The starting design is an antibody Fv that lies across a helical face of a Leptospira protein, the NTP pyrophosphohydrolase MazG putative catalytic core domain-containing protein, gripping it mainly through the VH loops. All structures and binding effects here are computed predictions, with no experimental measurements behind them.

Target sequence: MTHTYNILKLIQLERGRQETLKQTGKFQFTCADPISDWKKLPILLEEVGEVAKAMNEDDSIGIAKELIQVAAVCVAWLESSTNENIQKLLYEAIENAVGKLKEKETK

Starting Fv: VH: EVQLVESGGGLVQPGGSLRLSCAASGFNFKYYDIHWVRQAPGKGLEWVASINNFLRSTSYADSVKGRFTISADTSKNTAYLQMNSLRAEDTAVYYCAREGDVVDWDIIIFGALEYWGQGTLVTVSS VL: DIQMTQSPSSLSASVGDRVTITCRASQSVGNNLAWYQQKPGKAPKLLIYSATSLQSGVPSRFSGSRSGTDFTLTISSLQPEDFATYYCQQHEFEIFTFGQGTKVEIK

The two are predicted to dock like this:
């Protein structure tokens, strides 16, 4: 397995852990729930703050853990988007990338 | 409680097709990898295929590549193994299994198969 | 593919005996090796993951060790419930490989 793949697996498993904590009642919600985005941004910023705290404490393992949690909040937030919102974002990104690749091929 | 229940086994002719199901419960299905492992009568365990529902990737043993397809329907919490061009040597009990979690940040158990179903028998014979 | 060569294929032992089963990988898998116990008519049960780590609920008489590409499962004092077939499995790569199995029988 590659280093990048292992990092992606850690993010995957953290999302699973968060959803289990919701199912068992330890979390009232996750950012994947259909709640206001205004509630999600403070959660993300709190996790970024935990990265900064770990850096100030010279806690290299803590930095990695909090970065995985930052990534997991971002994934959860994107998961809460409707299929239409996600599909629109992906279409725009794919169209831009395909257009740039076609321009390179014709040049 | 994590549970995995296989179904869809049975008797099939060589060259035939069969689709196995693995119904999962007790965990959030889309965040965990599902594997199929088979065991021919009186023989050892053989890994067959895996699906990562989160990263949307699949892997296959050389012995089944091109003939078997693993898939999942996350809305039904179910993984599938589509088996085509079946051969006598595909006769086995087929287990589905789930990979484990991270227990400690310096100990990683993903790739190890923590939970197993009871298995479903596939017999390929004329 | 990585081949896992397990030995012995079978052994006979008495309750209280120390039992050692070995597994050799055809190339390095790091510590990404698991051990399973299987009783007749039952699904396998995970005993050891990451070469040396004991799965929750598994008795402490089970232990795993590694020397390079050689891996060992040890049962320090065999109990009646330990008569079973044992498998090693590599989990380093996206293609997973089991050893041939070791049947532990009552003497």
């Amino acid at each position: 397995m590659t280093h990048t793949y292992n990092i992606l697996k850690l993010i995957q498993l953290e999302r699973g852990r968060q959803e289990t904590l919701k199912q068992t009642g330890k979390f009232q919600f996750t950012c994947a729930d259909p709640i206001s985005d205004w509630k999600k941004l403070p959660i993300l910023l709190e996790e970024v703050g935990e990265v900064a705290k770990a850096m100030n404490e010279d806690d290299s393992i803590g930095i990695a853990k909090e970065l995985i949690q930052v990534a997991a909040v971002c994934v959860a937030w994107l998961e809460s988007s409707t299929n239409e919102n996600i599909q629109k974002l992906l279409y725009e990104a794919i169209e831009n990338a395909v257009g740039k690749l076609k321009e390179k091929e014709t040049k | 409680e994590v549970q995995l229940v296989e179904s869809g086994g049975g008797l099939v002719q060589p060259g035939g097709s069969l689709r196995l199901s693995c119904a999962a419960s007790g965990f959030n299905f889309k965040y965990y990898d599902i594997h199929w492992v088979r065991q021919a009568p009186g023989k050892g365990l053989e890994w067959v295929a895996s699906i990562n529902n989160f990263l949307r990737s699949t892997s296959y043993a050389d012995s089944v590549k091109g003939r078997f397809t693993i898939s999942a329907d996350t809305s039904k919490n179910t993984a599938y193994l589509q088996m085509n061009s079946l051969r006598a040597e595909d006769t086995a009990v087929y287990y589905c299994a789930r990979e484990g979690d991270v227990v400690d940040w310096d100990i990683i158990i993903f790739g190890a198969l923590e939970y197993w179903g009871q298995g479903t028998l596939v017999t390929v014979s004329s | 593919d990585i081949q896992m060569t397990q030995s012995p294929s079978s052994l006979s032992a008495s309750v209280g005996d120390r039992v050692t089963i070995t597994c050799r990988a055809s190339q390095s898998v790091g510590n990404n090796l698991a051990w399973y116990q299987q009783k007749p008519g039952k699904a396998p049960k995970l005993l050891i993951y990451s070469a040396t780590s004991l799965q929750s609920g598994v008795p402490s008489r089970f232990s795993g060790s590694r020397s390079g590409t050689d891996f060992t499962l040890t049962i320090s004092s065999l109990q009646p419930e330990d008569f079973a077939t044992y498998y090693c499995q590599q989990h380093e790569f996206e293609i997973f490989t089991f050893g041939q199995g070791t049947k532990v029988e009552i003497k």

Numbering is sequential along each chain, and residues without a VH or VL label belong to the target. In CDR-H1, VH Tyr31 lies over Arg15, Gly16 and Glu19 and hydrogen-bonds to Gln12, Arg15 and Glu79. VH Asp33 and VH Glu99 form salt bridges with Lys9. CDR-H2 places VH Phe54 against Gln12 and Val75, while CDR-H3 reaches Leu13 and, through VH Trp105, Lys65 and Ile68. Each step modifies the incumbent, meaning the best design so far.

The first step swaps VL glutamate 92 to tyrosine in CDR-L3, where the glutamate just grazes Met1. Predicted affinity is essentially unchanged, so the starting design stays. The tyrosine finds no lasting contact, suggesting that this position lies outside the useful interface.

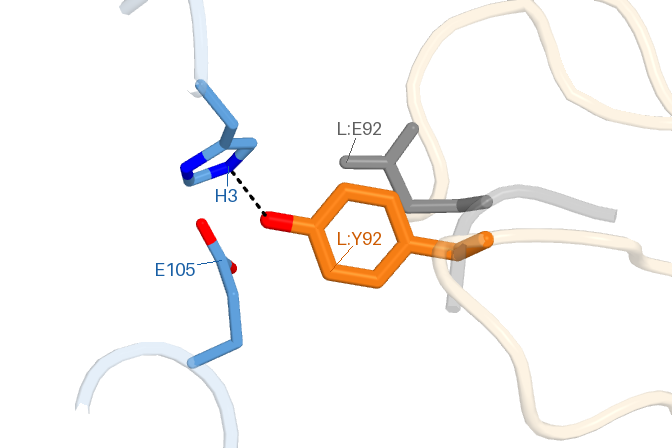
VL glutamate 92 to tyrosine near target His3 and Glu105, with the old binder overlaid on the new pose (old side chain gray, new orange, target blue). In every panel, a dashed line is a polar contact in that particular model; the discussion ignores those that don't recur across predictions.

Next is VH aspartate 101 to glycine, at a CDR-H3 position with no stable target contact. This is predicted to boost binding and becomes the incumbent. The glycine only brushes Leu13, so the benefit may come from removing an unpartnered charge beside a hydrophobic residue, or from letting the loop bend more freely.

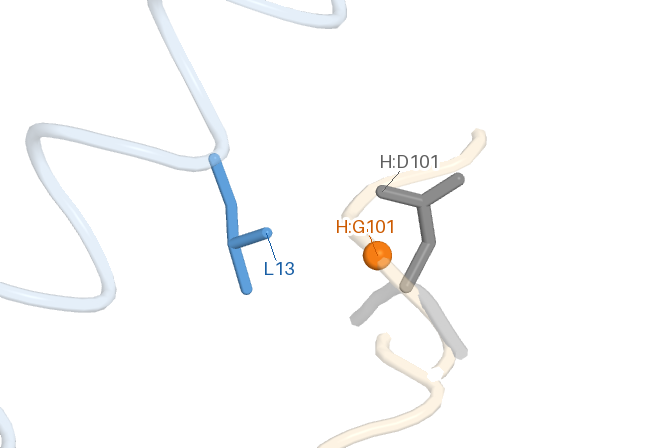
VH aspartate 101 to glycine, with target Leu13.

VH asparagine 28 to glycine removes a side chain that rests on Glu19 and hydrogen-bonds to Gln23. Predicted affinity holds level, and the incumbent stays. A backbone hydrogen bond to Thr20 appears, perhaps compensating for the lost contacts.

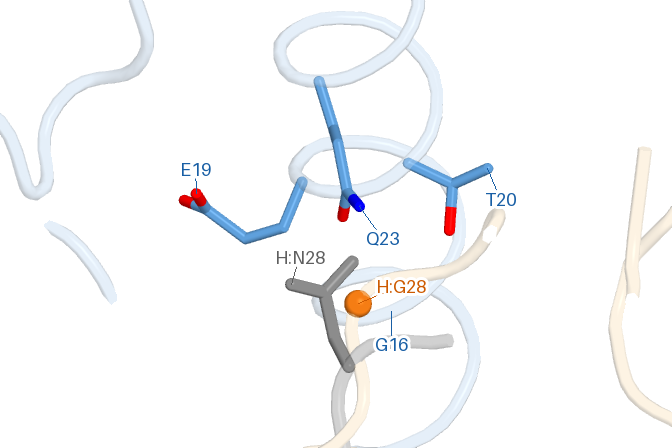
VH asparagine 28 to glycine, with target Glu19, Thr20 and Gln23.

The next step combines VH asparagine 28 to valine with VH phenylalanine 54 to leucine and VH leucine 55 to alanine. The latter two positions cover Gln12 and Val75, and Tyr5 and Leu8, respectively. Predicted binding hardly moves, and nothing is kept. The valine contacts Glu19, Thr20 and Gln23, and VH Tyr32 gains a hydrogen bond to the Arg17 backbone. The smaller CDR-H2 residues retain only Gln12, however, and VH Asp33 loses its hydrogen bond to that residue, so gains and losses may cancel.

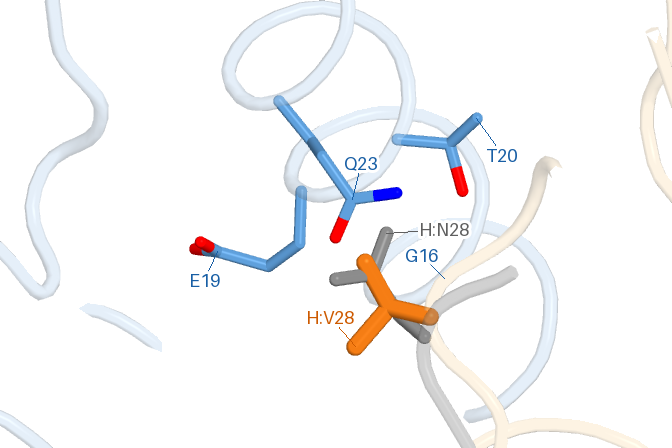
VH asparagine 28 to valine, with target Glu19, Thr20 and Gln23.

VH phenylalanine 110 to arginine replaces a ring nestled against Asn6, Lys9, Leu10 and Leu13. Predicted affinity stays about the same, as does the incumbent. Arginine still lies along Lys9 and Leu13, plausibly using its long aliphatic stem. Neighbours adjust too: VH Trp105 trades Gln69 for Leu10, and VH Ser57 hydrogen-bonds to Tyr5.

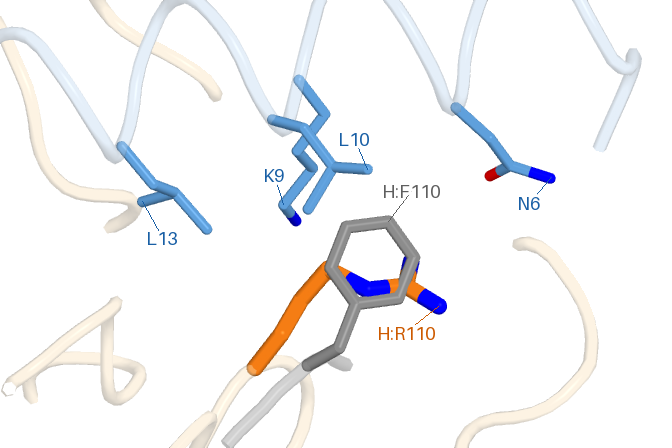
VH phenylalanine 110 to arginine, with target Asn6, Lys9, Leu10 and Leu13.

Then come VH valine 102 to isoleucine, valine 103 to glutamate and glutamate 114 to glutamine. The first sits on Leu13 and Arg17, the second skims Arg17, and the third has no regular partner. Predicted affinity increases, and all three are carried forward. Isoleucine extends the packing to Glu14, while the other two add no firm contact. Fuller packing and a negative charge near Arg17 could both help, but their contributions cannot be separated.

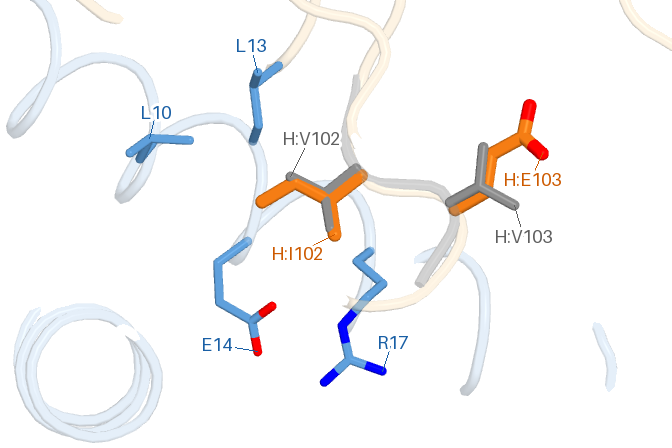
VH valine 102 to isoleucine and valine 103 to glutamate, with target Leu13, Glu14 and Arg17.

The following step makes VH tyrosine 31 to leucine, VH phenylalanine 54 to leucine, VL phenylalanine 93 to tryptophan and VL glutamate 94 to leucine. The VH rings flank Gln12, whereas the VL pair offers only a faint touch on Met1. The set is predicted to diminish binding sharply and is dropped. VH Leu31 keeps the backbone bond and packing but cannot hydrogen-bond to Arg15 or Glu79. The Val75 contact and the VH Asp33 bond to Gln12 also go, although VL Leu94 picks up Tyr5. Since VH Leu54 was tolerated in an earlier combination, losing the tyrosine is the leading suspect.

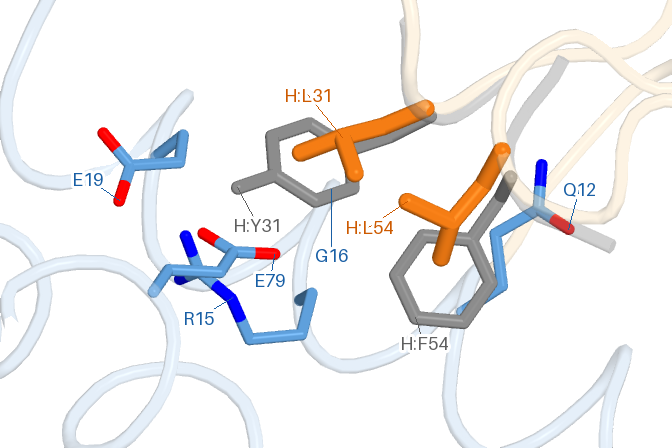
VH tyrosine 31 to leucine and phenylalanine 54 to leucine, old binder overlaid on the new pose, with target Gln12, Arg15 and Glu79.

Another step changes residues that all lack steady target contacts: VH phenylalanine 29 to isoleucine, VH arginine 56 to glycine, VL glutamate 92 to tyrosine and VL phenylalanine 96 to arginine. Predicted affinity increases, making this the incumbent. VH Tyr31 now packs against Glu79, and VH Tyr32 hydrogen-bonds to the Gly16 backbone, hinting at a better-seated CDR-H1. The new residues' own contacts do not explain the gain, and VL Arg96 even brings a like charge close to Lys9.

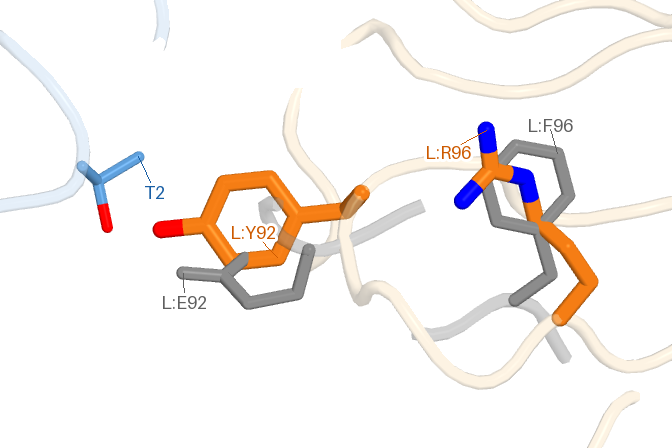
VL glutamate 92 to tyrosine and phenylalanine 96 to arginine, with target Thr2.

VH leucine 55 to alanine is now tried alone, trimming a side chain that leans on Tyr5. There is no appreciable change in predicted affinity, and the leucine stays. Alanine loses the contact, which suggests it was worth little.

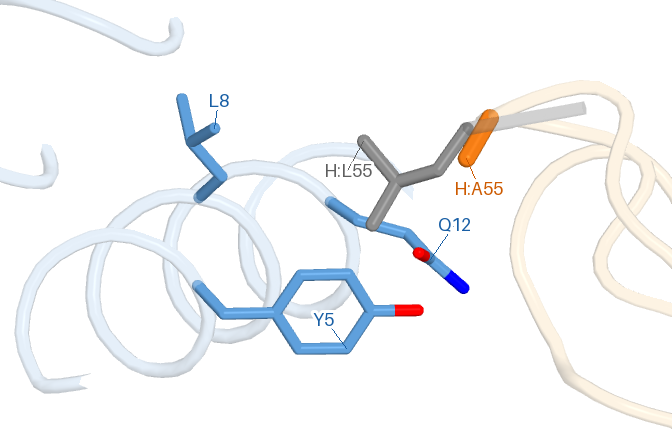
VH leucine 55 to alanine, with target Tyr5, Leu8 and Gln12.

Next are VH tyrosine 31 to tryptophan, asparagine 52 to glutamate and leucine 55 to isoleucine. These alter the link to Arg15 and Glu79, a hydrogen bond to Gln12 and the Tyr5 packing, respectively. Predicted affinity decreases greatly, so the incumbent stands. Tryptophan still packs but loses the tyrosine's side-chain hydrogen bonds, the glutamate bonds to Tyr5 instead of Gln12, and isoleucine makes no stable contact. VH Tyr32 also loses its Gly16 bond, and VH Phe54 leaves Val75. The likely cost is a disrupted network around Gln12.

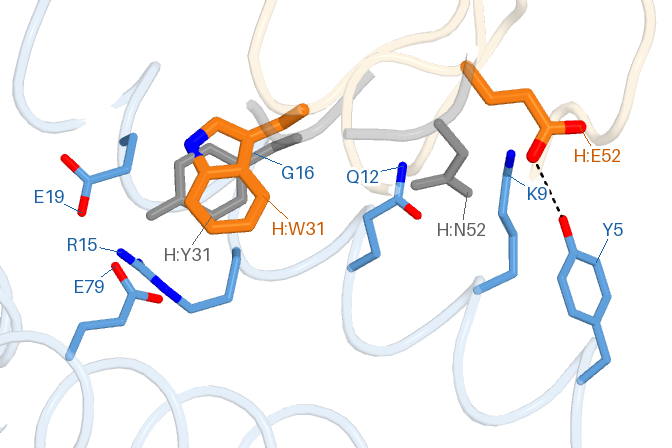
VH tyrosine 31 to tryptophan and asparagine 52 to glutamate, with target Tyr5, Gln12, Arg15 and Glu79.

VH tyrosine 31 to alanine comes with VH leucine 55 to valine, glutamate 99 to aspartate and glycine 101 to arginine. Besides the tyrosine's network, this involves the Tyr5 contact, a Lys9 salt bridge and the spot beside Leu13. The combination is predicted to diminish binding severely and is discarded. No reliable pose emerges, so any explanation is tentative: alanine removes the ring, aspartate may fall short of Lys9, and arginine may crowd the loop.

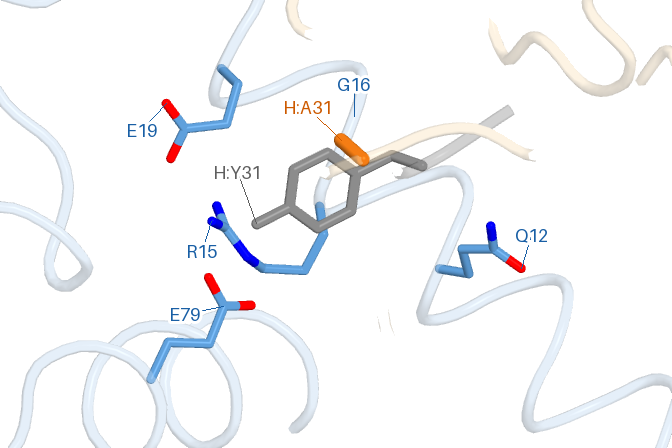
VH tyrosine 31 to alanine, with target Gln12, Arg15, Glu19 and Glu79.

VH phenylalanine 54 to histidine changes only the ring against Gln12 and Val75. Predicted affinity decreases steeply, and the phenylalanine stays. Histidine keeps Gln12 but loses Val75, and CDR-H1 gives up the VH Lys30 salt bridge to Glu79 and the hydrogen bonds from VH Tyr32 to Gly16 and VH Asp33 to Gln12. Leucine also lost Val75 in a combination that held level, so histidine's polarity may be the greater problem.

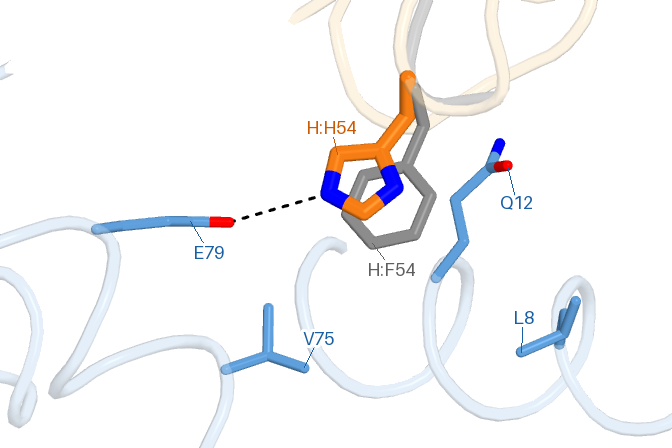
VH phenylalanine 54 to histidine, with target Leu8, Gln12, Val75 and Glu79.

VH glycine 26 to glutamine adds a side chain where the loop passes lightly over Thr20 and Gln23. Predicted binding is much as before, and the swap is not kept. Glutamine merely grazes Gln23, consistent with an exposed rim position.

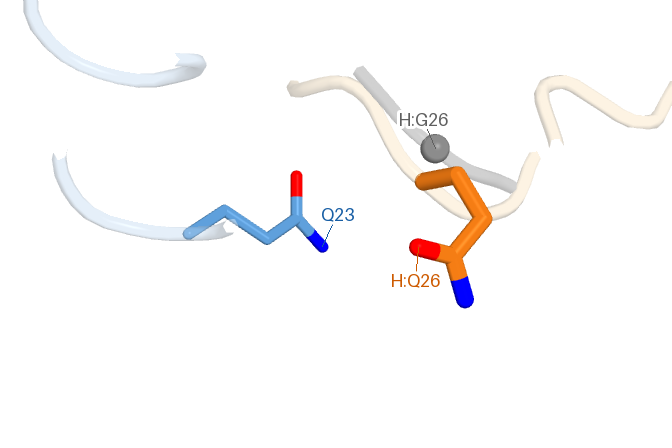
VH glycine 26 to glutamine, with target Gln23.

The next step joins VH tyrosine 31 to asparagine, VH tyrosine 32 to methionine, VH leucine 55 to arginine and VL glutamate 94 to arginine. The tyrosines cover the helix from Gln12 to Glu19, and the others sit by Tyr5. Predicted affinity decreases heavily, leaving the incumbent in place. The complex cannot be modelled with confidence, perhaps because both CDR-H1 tyrosines are gone.

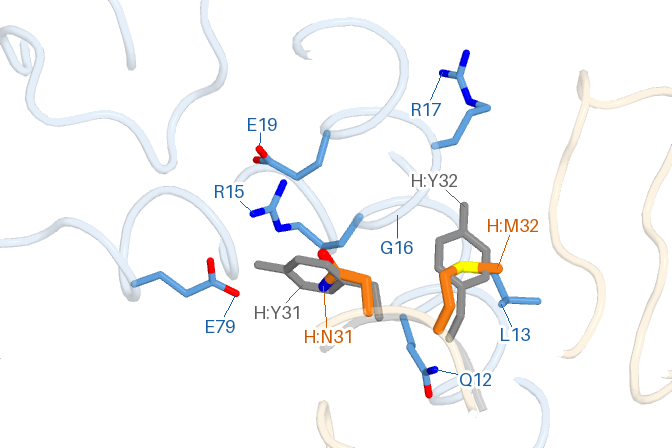
VH tyrosine 31 to asparagine and tyrosine 32 to methionine, with target Leu13, Arg15, Gly16 and Glu79.

Then come VH asparagine 28 to threonine, glycine 101 to tryptophan, isoleucine 108 to valine and phenylalanine 110 to tyrosine. The asparagine now has no steady partner, the glycine and isoleucine brush Leu13 and Leu10, and the phenylalanine packs against both leucines, Asn6 and Lys9. These swaps are predicted to diminish binding drastically and are dropped. The pose is uncertain, but tryptophan in place of glycine is the most radical change and may distort CDR-H3.

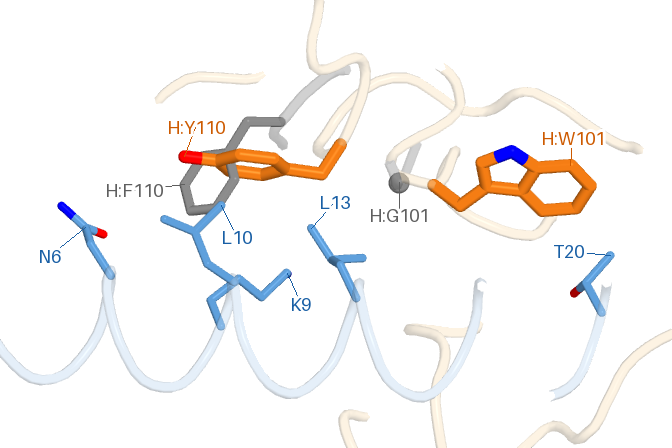
VH phenylalanine 110 to tyrosine and glycine 101 to tryptophan, with target Lys9, Leu10 and Leu13.

VH phenylalanine 27 to aspartate, tyrosine 31 to glutamine and isoleucine 102 to valine affect a light contact with Thr20 and Gln23, the link to Arg15 and Glu79, and the packing on Leu13, Glu14 and Arg17. Predicted affinity decreases by a wide margin, and the incumbent remains. There is no dependable pose to inspect. Valine served in earlier designs, so suspicion falls mainly on the two lost rings.

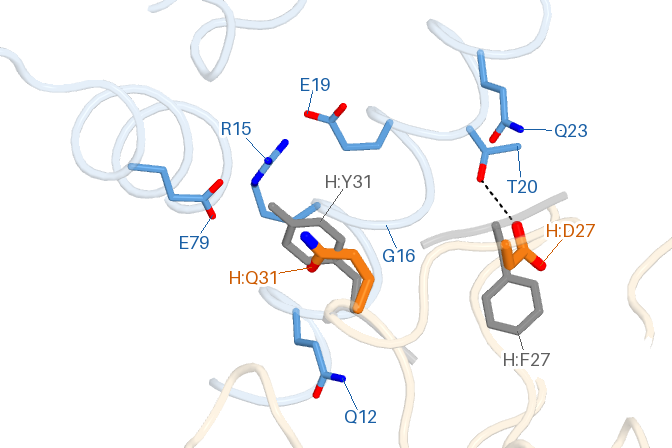
VH tyrosine 31 to glutamine and phenylalanine 27 to aspartate, with target Arg15, Thr20, Gln23 and Glu79.

VH tyrosine 32 to serine, phenylalanine 54 to histidine and glycine 101 to histidine alter residues facing Leu13, Gly16, Gln12 and Val75. The set is predicted to diminish binding markedly and is not adopted. Again the pose is unresolved. VH His54 was costly alone, so this says little about the other two swaps.

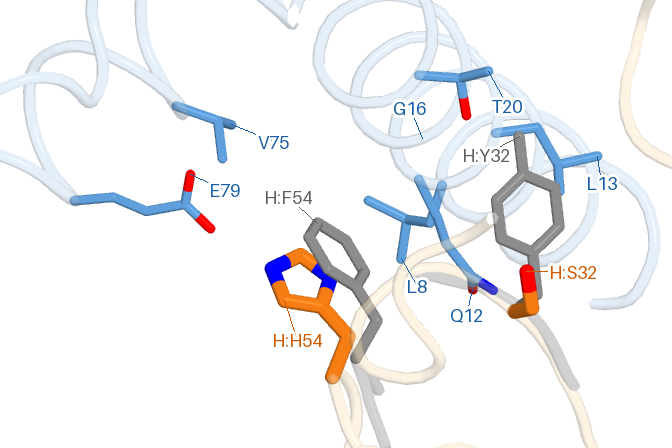
VH phenylalanine 54 to histidine and tyrosine 32 to serine, overlaid on the earlier pose, with target Gln12, Leu13, Gly16 and Val75.

The best design overall is the incumbent from the eighth step, carrying VH Ile29, Gly56, Gly101, Ile102, Glu103 and Gln114, plus VL Tyr92 and Arg96. Its interface is confidently modelled, and its predicted binding is far better than the starting design's.

Final Fv: VH: EVQLVESGGGLVQPGGSLRLSCAASGFNIKYYDIHWVRQAPGKGLEWVASINNFLGSTSYADSVKGRFTISADTSKNTAYLQMNSLRAEDTAVYYCAREGGIEDWDIIIFGALQYWGQGTLVTVSS VL: DIQMTQSPSSLSASVGDRVTITCRASQSVGNNLAWYQQKPGKAPKLLIYSATSLQSGVPSRFSGSRSGTDFTLTISSLQPEDFATYYCQQHYFEIRTFGQGTKVEIK

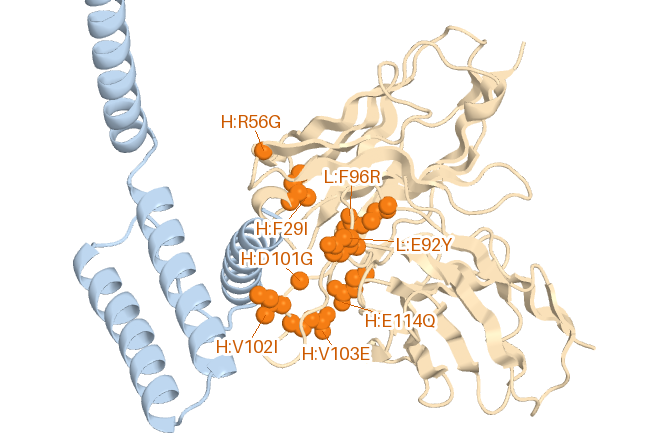
The final complex, with the target pale blue, the binder pale orange and side chains that differ from the start as orange spheres.

For this target, the predictions favor a VH-led grip on the helix running from Lys9 to Glu19. Keep VH Tyr31, whose ring covers the helix while its hydroxyl can link Arg15 and Glu79. Every variant replacing it fares far worse, though always alongside other swaps. The best model also has VH Tyr32 over Leu13 and Gly16, the acidic VH Asp33 and VH Glu99 at Lys9, VH Asn52 bonding to Gln12, and VH Lys30 opposite Glu79.

The predictions favor a nonpolar residue at VH 54, with phenylalanine reaching Val75, and disfavor histidine there. In CDR-H3 they favor glycine at VH 101, where bulky replacements appear only in poorly scoring combinations, and hydrophobic packing around Leu13 from VH Ile102 and VH Phe110, although arginine is tolerated at VH 110. VH Trp105 extends the interface to Glu14, Lys65, Ile68 and Gln69. VH 26, 28 and 55 and VL 92 look more forgiving, so explore there and avoid disturbing the hydrogen bonds around Gln12, Arg15 and Glu79.